# Side-chain preferences of a minibinder against a VapC family toxin

An aspartate stood out on the surface of the target, a VapC family toxin of a type II toxin-antitoxin system. It lay beside a hydrophobic patch, where the first and second helices of a 65-residue minibinder both reached it. All structures and binding effects described here were predicted by computation, and none was measured.

Target sequence: MITAIDTNILLDILIPDETYLTSSKKILNEYLSKGQLIICELVYAELATQFSDEQELHDFFSDTGIRMMPSNKEVLYRAGKAWKEYVRNRKVALECSNCGKAIPVTCPECKSAVKFRQHIISDFIIGAHALVYAKLLLTRDRGFYKTYFKDLKLAG

Starting binder: QLSRYDNFFIFLLLRYAGLIERVRRGEGDERVREEIAWLRERFRRRAEKTRSERVRELARRFLAL

Structure prediction before any mutation:
């Protein structure tokens, strides 16, 4: 079985993240037993921020058996379509962190409404990559992937 | 104190111990035994490459399981 991994599952162990360390260790340990783990090139780039040099990053992949698998044109096309749906349907207002109410914001110079983006193209490439190359995706962000990649199986 | 790599390497050491325990309980199939052999080679190489005495000691202790 081929399983794709979202960046945060790996970061939870690498940093570590005290809130998610135990659950991410458990799920990763389970899926290591089930087959090959893969990441896309964007996850690779994000992980590179955590290592002091490229040799250390190479050693990490060599010692874990996790393989980077570049996105093909089908992945990129599917990501672009999903991202277009997100852009069309998203709320662009700032939301209060305490109560969730939308807060309209205008630029004091030109009075234009300020728009906020909560997801970028990289999130959609990760989802599309997993859909094309893997059986499922390990992630903590189940709501996002369930919304935009309905046929993608999730664990985490 | 511990590097990013060290955090993940400790996770691999603990996984290895769990696989050894599965074999001792008679629950180790060919896949489990192949992973054990694969991890042993990784730990052996890390023990040779690392400049950390603590990481070298941990790798050797887990290899002795």
């Amino acid at each position: 079985m081929i399983t794709a991994i979202d960046t945060n599952i790996l970061l939870d162990i690498l940093i570590p993240d005290e809130t998610y360390l135990t659950s991410s260790k458990k799920i990763l340990n389970e899926y290591l037993s089930k087959g090959q783990l893969i990441i896309c090139e964007l996850v690779y780039a994000e992980l590179a921020t955590q290592f002091s040099d490229e040799q250390e990053l190479h050693d990490f992949f060599s010692d874990t058996g996790i393989r980077m698998m570049p996105s093909n044109k089908e992945v990129l096309y599917r990501a672009g379509k999903a991202w277009k749906e997100y852009v069309r349907n998203r709320k662009v207002a700032l939301e209060c962190s305490n109560c969730g109410k939308a807060i309209p914001v205008t630029c004091p110079e030109c009075k234009s409404a300020v728009k906020f983006r909560q997801h970028i193209i990289s999130d959609f490439i990760i989802g599309a990559h997993a859909l094309v190359y893997a059986k499922l995706l390990l992630t903590r962000d189940r709501g996002f992937y369930k919304t935009y990649f309905k046929d993608l199986k999730l664990a985490g | 104190q511990l590097s990013r790599y060290d955090n993940f390497f400790i996770f691999l050491l603990l996984r290895y111990a769990g696989l050894i325990e599965r074999v001792r309980r008679g629950e180790g199939d060919e896949r489990v035994r192949e992973e054990i052999a694969w991890l042993r080679e990784r730990f052996r190489r890390r023990a040779e490459k690392t400049r950390s005495e603590r990481v070298r000691e941990l790798a050797r202790r887990f290899l002795a399981l």

The binder's first helix set Phe8 and Phe11 on the patch, flanked by Arg4, Tyr5, Asn7 and Arg15. Its second helix laid Trp38 and Arg42 against the target aspartate, Asp63. Each round introduced mutations into the best binder so far, called the parent, and was judged against it.

## The first helix and its neighbours

In round 1, Tyr5→Phe was evaluated for its effect on binding, and the prediction was unfavorable. Tyr5 had rested against target Glu56 and Phe60 and hydrogen-bonded to Asp63. The variant could not be placed reliably, but losing the hydroxyl that made this bond was a plausible cause.

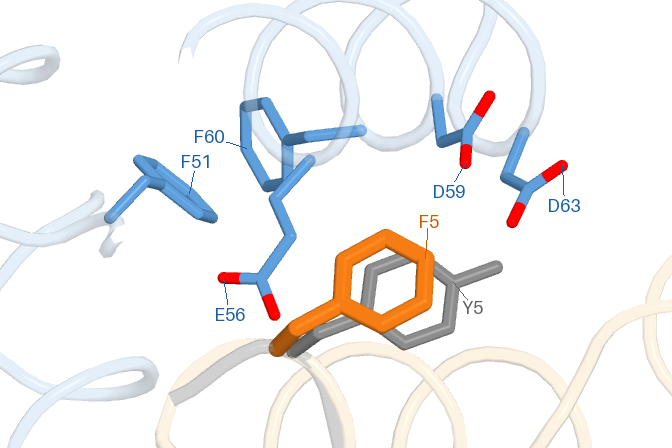
Tyr5→Phe, with the old side chain gray, the new one orange, and target residues including Glu56, Phe60 and Asp63 blue. These views use one predicted model apiece and draw its polar contacts as dashes; some don't hold up in repeat predictions, and the text doesn't count them.

After Arg4→Pro and Tyr5→Phe in round 2, predicted binding deteriorated. Proline kept the arginine's contacts with target Leu14 and Gln50 but lost its hydrogen bonds to Gln50 and the Ile15 backbone. Phe5 lay against target Phe51, Asp59, Phe60 and Asp63 without a hydrogen bond. This round alone could not apportion the loss.

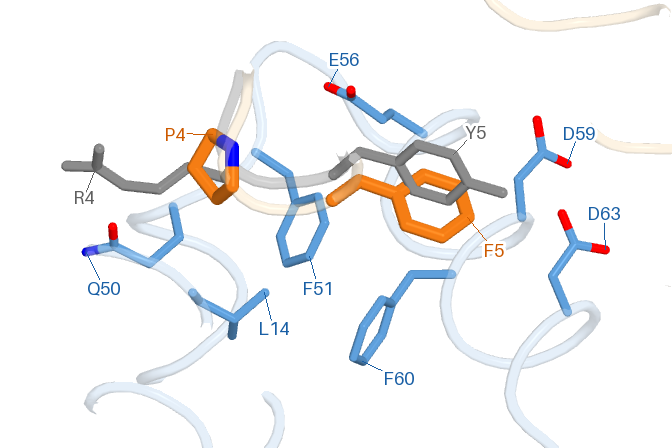
Arg4→Pro and Tyr5→Phe beside target Leu14, Gln50, Phe60 and Asp63.

Round 3 combined Phe8→Ser, Glu35→Asn and Arg42→Lys, which severely hurt predicted binding. Phe8 had nestled among target Leu10, Ile13, Leu14, Leu28, Phe60 and Thr64, a largely nonpolar hollow that a small, polar serine would probably leave unfilled. On the second helix, Glu35 had grazed target Leu32 and Arg42 had bonded to the Ser62 backbone. No dependable model emerged, and the effects were not separated.

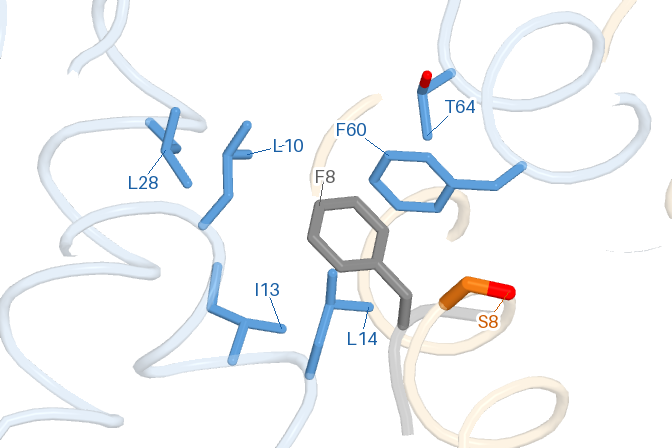
Phe8→Ser among target Leu10, Ile13, Leu14, Leu28, Phe60 and Thr64.

In the Asn7→Met, Phe11→Tyr variant of round 4, the binder's modelled hold was far weaker. Asn7 had hydrogen-bonded to the backbone of target Leu14, while Phe11 had lain against Lys25, Leu28, Asn29 and Leu32. Methionine could not replace that bond, and tyrosine may have brought a hydroxyl among the leucines, although the new arrangement was uncertain.

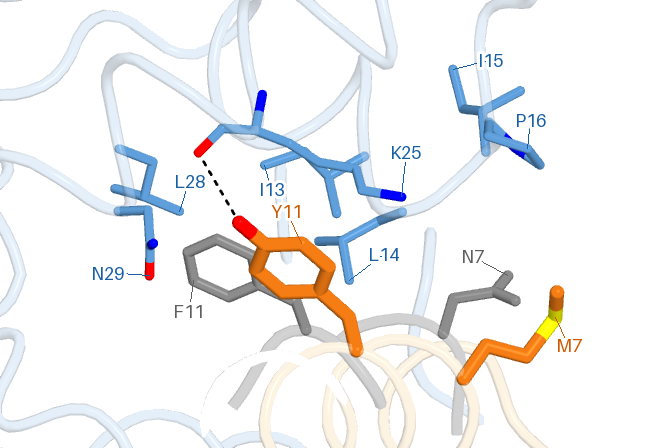
Asn7→Met and Phe11→Tyr near target Leu14, Lys25, Leu28 and Asn29.

Round 5 assessed Asn7→Ser with Phe11→Tyr, and the computed verdict was strongly unfavorable. Again no reliable complex resulted. The shared tyrosine was a suspect, but both rounds had also removed the asparagine that reached the target backbone.

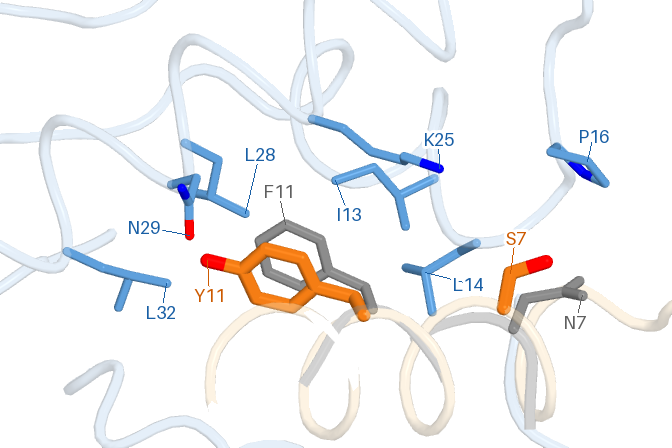
Asn7→Ser and Phe11→Tyr, overlaid on the parent's pose, near target Leu14, Leu28 and Leu32.

Following Arg15→Tyr and Arg46→Asn in round 6, predicted binding declined. Arg15 had hydrogen-bonded to target Ser33 and to both the side chain and backbone of Asn29, while leaning on Leu32. Arg46, on the second helix, had no persistent partner, so disruption of the Arg15 network seemed the likelier cause, though the variant's geometry was unresolved.

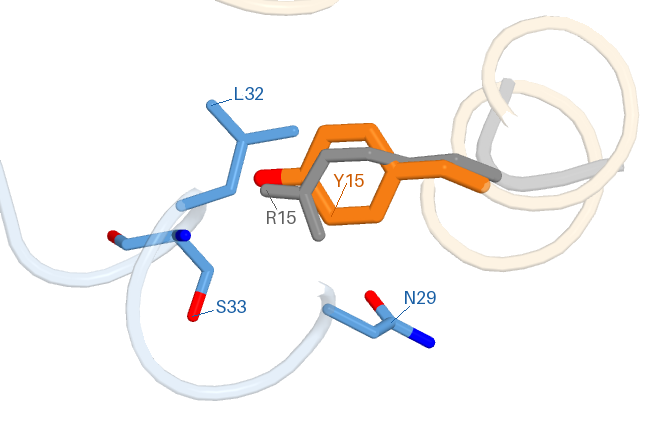
Arg15→Tyr beside target Asn29, Leu32 and Ser33.

## The second helix and the binder's amino terminus

In round 7, the combination of Ile10→Gln, Trp38→Phe and Arg42→Gln helped predicted binding and became the parent. Phe38 covered target Asp63, Thr64 and Gly65 as tryptophan had. Gln42 stayed against Asp63 and bonded to the side chain of target Ser62 instead of its backbone, while position 10 remained without a steady contact. Elsewhere, binder Phe11 gained target Ile13 and binder Arg46 reached Asp63, but binder Lys49 lost its salt bridge to Asp59. The helices may have settled more closely, though no single mutation could be credited.

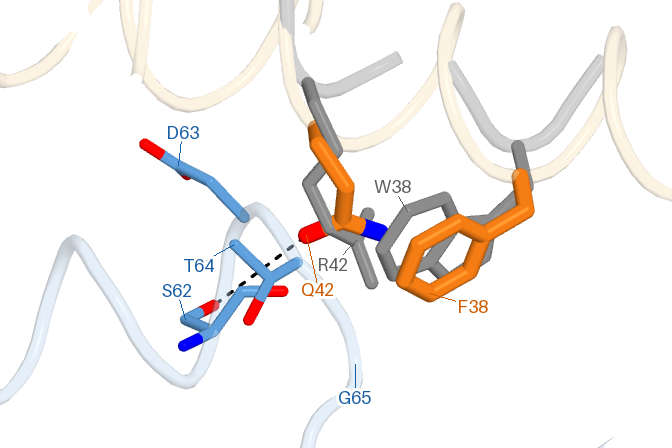
Trp38→Phe and Arg42→Gln against target Ser62, Asp63, Thr64 and Gly65.

With Arg4→Glu, Asn7→Leu and Phe38→Asn in round 8, the expected hold on the target was much weaker. The mutations removed the side chains that had bonded to target Gln50 and the Leu14 backbone, along with the ring covering Thr64 and Gly65. Any of these losses could have mattered, and no trustworthy structure was obtained.

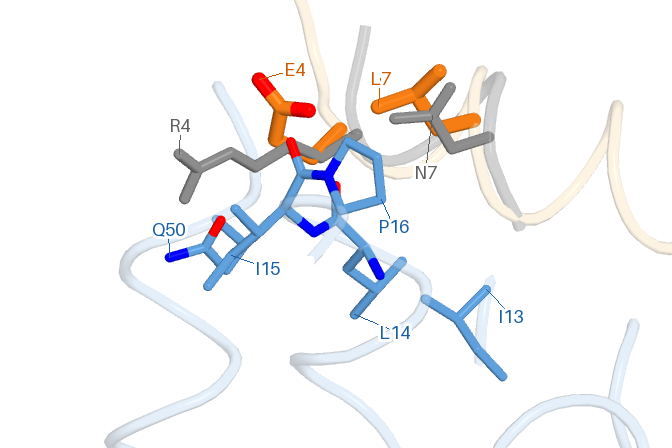
Arg4→Glu and Asn7→Leu near target Leu14, Ile15 and Gln50.

Round 9 tested Arg4→Pro alone, and the prediction was favorable, so it was carried forward. Proline still touched target Leu14 and Gln50, but gave up Ile15 and the hydrogen bond to Gln50. The contacts did not explain the gain, although proline often suits the first turn of a helix. In hindsight, the loss in round 2 probably came from Tyr5→Phe.

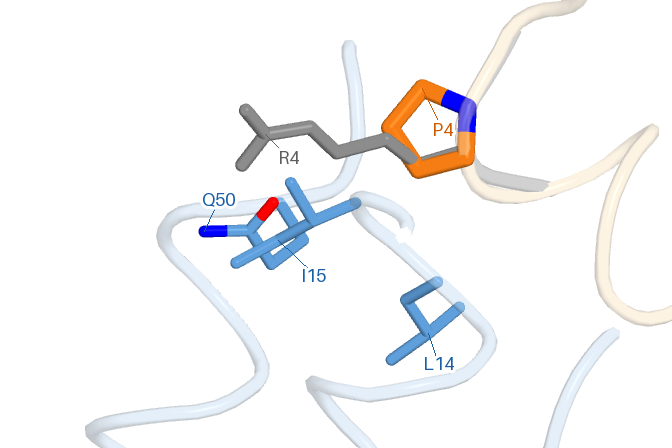
Arg4→Pro beside target Leu14, Ile15 and Gln50.

## The contact face of the first helix

After Tyr5→Glu, Phe11→Arg and Arg15→Leu in round 10, computed binding deteriorated sharply. No convincing complex was found. Judging from the parent, glutamate would have faced the target's acidic Glu56, Asp59 and Asp63, arginine would have brought charge to Ile13 and Leu28, and leucine could not have bonded to Asn29 or Ser33.

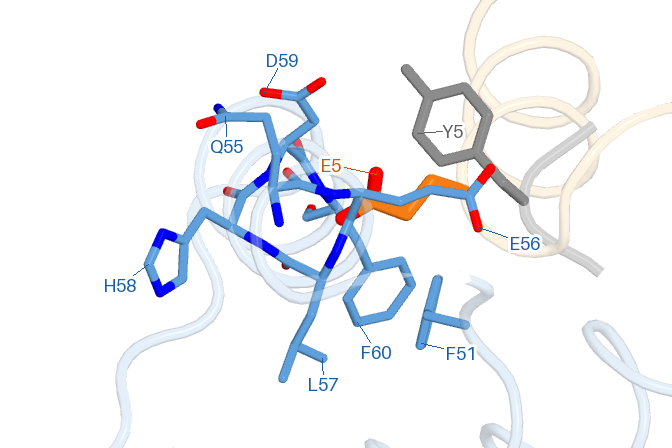
Tyr5→Glu, overlaid on the parent's pose, near target Phe51, Glu56, Asp59 and Phe60.

The Arg15→Val mutation of round 11 greatly hurt predicted binding. Although the variant's placement was uncertain, this single change showed that the arginine mattered. Valine is short, nonpolar and a modest helix former, and it presumably forfeited the hydrogen bonds to target Asn29 and Ser33.

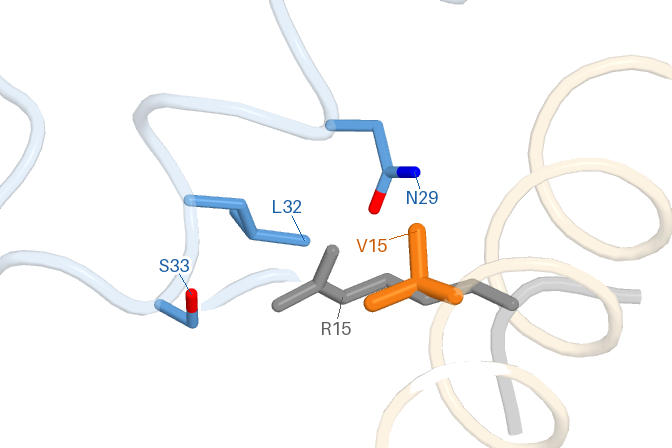
Arg15→Val facing target Asn29, Leu32 and Ser33.

In the Tyr5→Phe variant of round 12, the modelled hold was weaker. The ring retained its contacts with target Phe51, Glu56, Asp59 and Phe60, but the bond to Asp63 disappeared, and binder Glu35 left target Ser33. With the ring's packing preserved, the result again pointed to the hydroxyl.

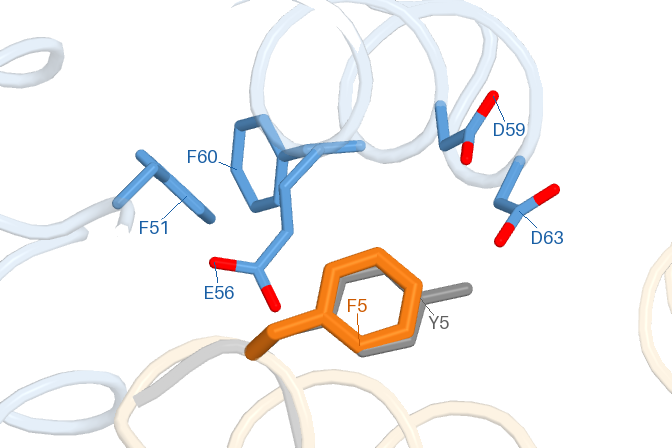
Tyr5→Phe among target Phe51, Glu56, Asp59, Phe60 and Asp63.

Leu12→Ile and Arg15→Pro were evaluated in round 13, and the prediction was strongly unfavorable. Leu12 had rested on target Asp63 and Thr64, but no reliable model showed whether isoleucine could do so. Proline removed the arginine's hydrogen bonds and, this far into the helix, probably distorted the backbone too.

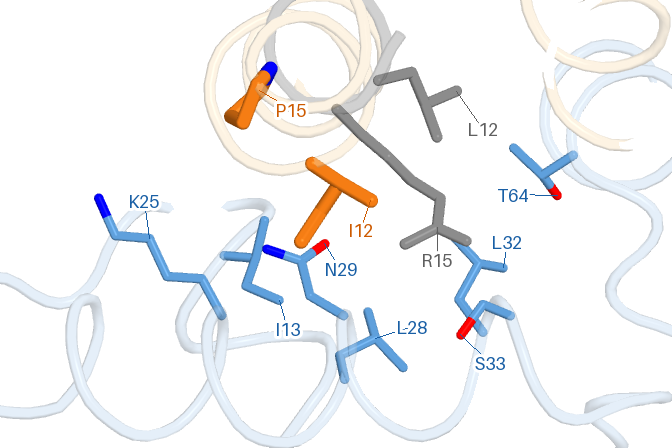
Leu12→Ile and Arg15→Pro near target Asn29, Leu32, Ser33 and Thr64.

## The rim of the hydrophobic patch

After the binder mutations Leu14→Glu and Val32→Thr in round 14, predicted binding improved, and both passed into the parent. Neither original residue had engaged the target steadily. Glu14 now formed a salt bridge with target Lys25, and binder Arg31 gained a hydrogen bond to the backbone of target Gly35. The charge pair was the most direct explanation, though Thr32, still without a steady contact, may have acted through the second helix.

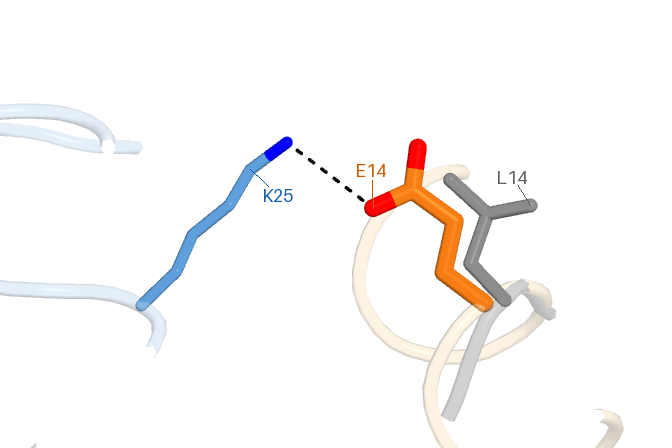
Binder Leu14→Glu beside target Lys25.

In round 15, Arg22→Ala with Phe38→His hurt computed binding badly. Arg22 had only brushed target Ser33, and alanine made no lasting contact. Histidine exchanged the phenyl ring's packing on target Asp63, Thr64 and Gly65 for hydrogen bonds to the Ser62 and Asp63 backbone. This suggested that nonpolar coverage was worth more here, although the histidine was not tested alone.

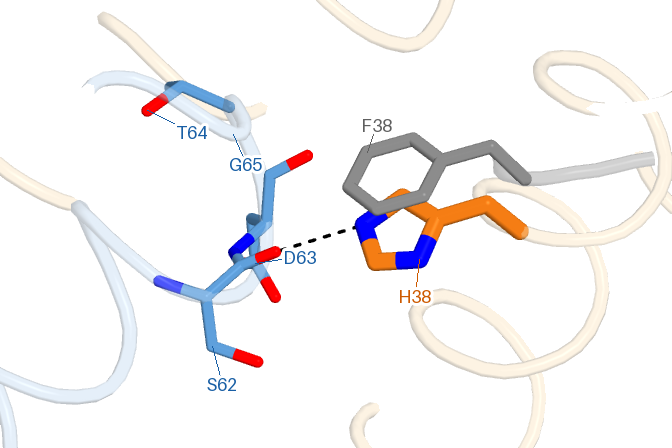
Phe38→His against target Ser62, Asp63, Thr64 and Gly65.

In round 16, the Tyr5→Phe, Arg15→Val variant had a far weaker predicted hold. Phe5 still touched target Asp63, and Val15 touched Asn29 and Leu32, but neither made hydrogen bonds. Binder Arg31 also lost its bonds to the target backbone, and Phe38 drew away from Asp63. Packing alone appeared insufficient at the mutated positions, consistent with the single mutations.

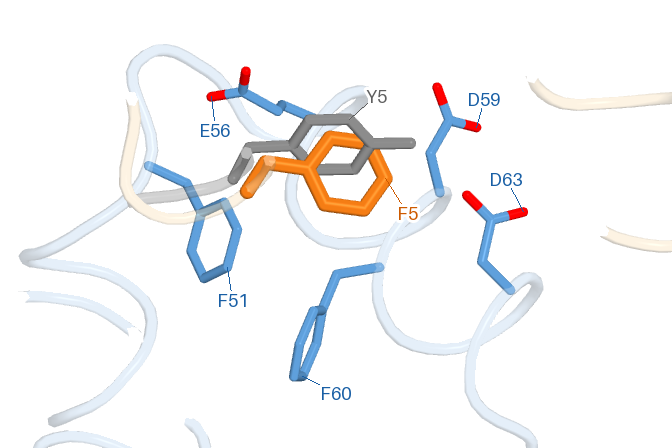
Tyr5→Phe beside target Phe51, Glu56, Asp59, Phe60 and Asp63.

Round 17 examined Asn7→His with Gln42→Arg, and the computed call was strongly unfavorable. Histidine lay against target Leu14 and Pro16 without the asparagine's backbone bond, and binder Tyr5 lost contact with target Phe51. Because Arg42 reproduced the glutamine's contacts with Ser62 and Asp63, position 7 was the likelier source of the loss.

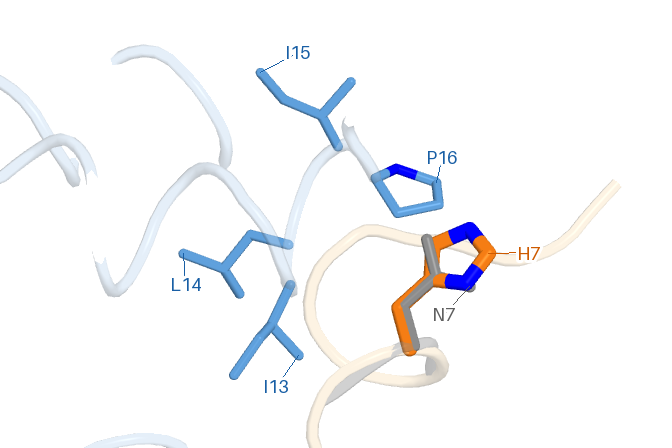
Asn7→His near target Ile13, Leu14, Ile15 and Pro16.

Following Leu12→Thr and Gln42→Asn in round 18, modelled binding worsened. Threonine no longer reached target Asp63 or Thr64, and asparagine bonded to the Asp63 backbone in place of Ser62. Binder Phe11 also lost target Ile13, so the shorter side chains may together have loosened the fit.

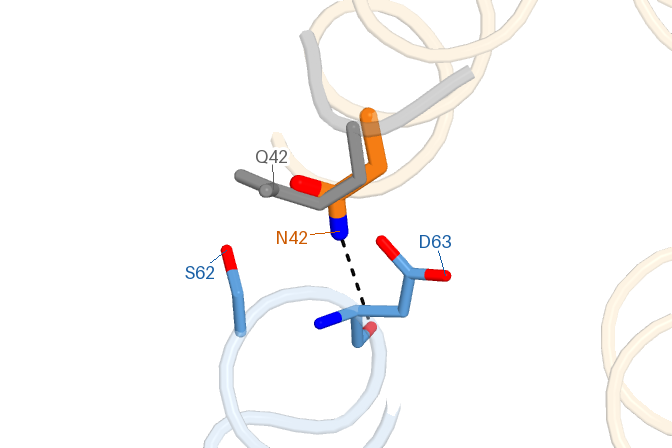
Gln42→Asn beside target Ser62 and Asp63.

In round 19, Glu14→Gln with Arg31→Val was roughly neutral for predicted binding, and the parent was retained. Glutamine replaced the salt bridge to target Lys25 with a hydrogen bond. Valine merely skimmed target Ser33, whereas arginine had bonded to the Leu32 and Gly35 backbone. Neither the charge pair nor those backbone bonds therefore seemed essential.

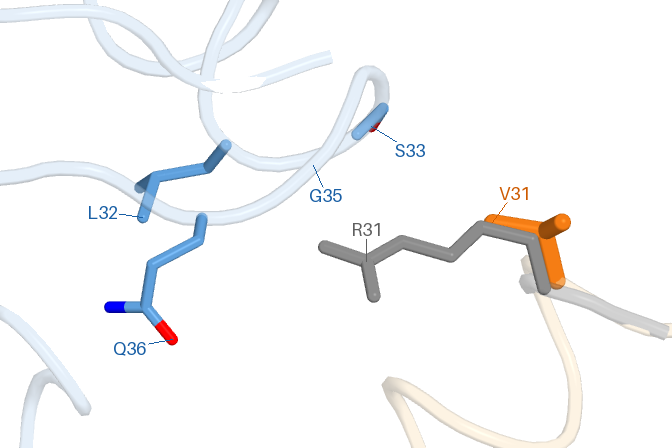
Arg31→Val near target Leu32, Ser33, Gly35 and Gln36.

## The interface as a whole

The best design came from round 14 and carried Arg4→Pro, Ile10→Gln, Leu14→Glu, Val32→Thr, Trp38→Phe and Arg42→Gln. It was predicted to bind far better than the starting binder, and its interface was modelled with confidence.

Final binder: QLSPYDNFFQFLLERYAGLIERVRRGEGDERTREEIAFLREQFRRRAEKTRSERVRELARRFLAL

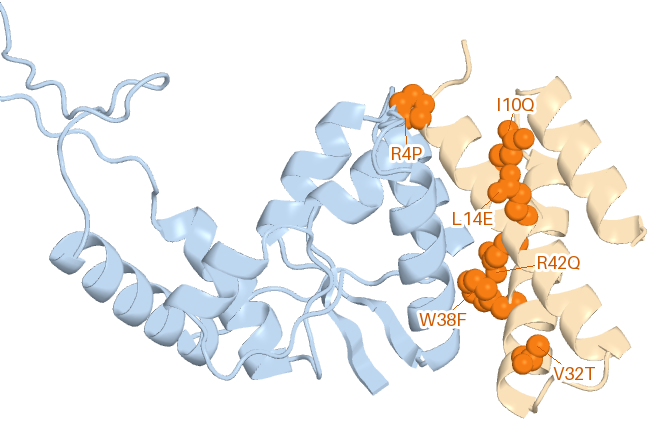
The final complex, with the target pale blue, the binder pale orange and the side chains that differ from the start as orange spheres.

The predictions favored a nonpolar centre bordered by well-placed hydrogen bonds. Binder Phe8 and Phe11 covered the hydrophobic patch, with Leu12 alongside, although these were only ever mutated together with other positions. The clearest evidence supported Tyr5, whose hydroxyl reached target Asp63, and Arg15, which bonded to target Asn29 and Ser33. Asn7 bonded to the backbone of target Leu14, and every variant lacking it fared much worse.

Around this centre, the predictions favored proline at binder position 4, and the better combinations had phenylalanine at 38, glutamine at 42 and a polar partner for target Lys25 at 14. Binder Arg46 formed salt bridges with target Asp59 and Asp63 in the final model, whereas Arg31 appeared replaceable. The computed results argued against removing the hydrogen-bonding groups at positions 5, 7 and 15 and, less directly, against polar replacements at 8, 11 and 38, shorter side chains at 12 and 42, and proline in the middle of the first helix.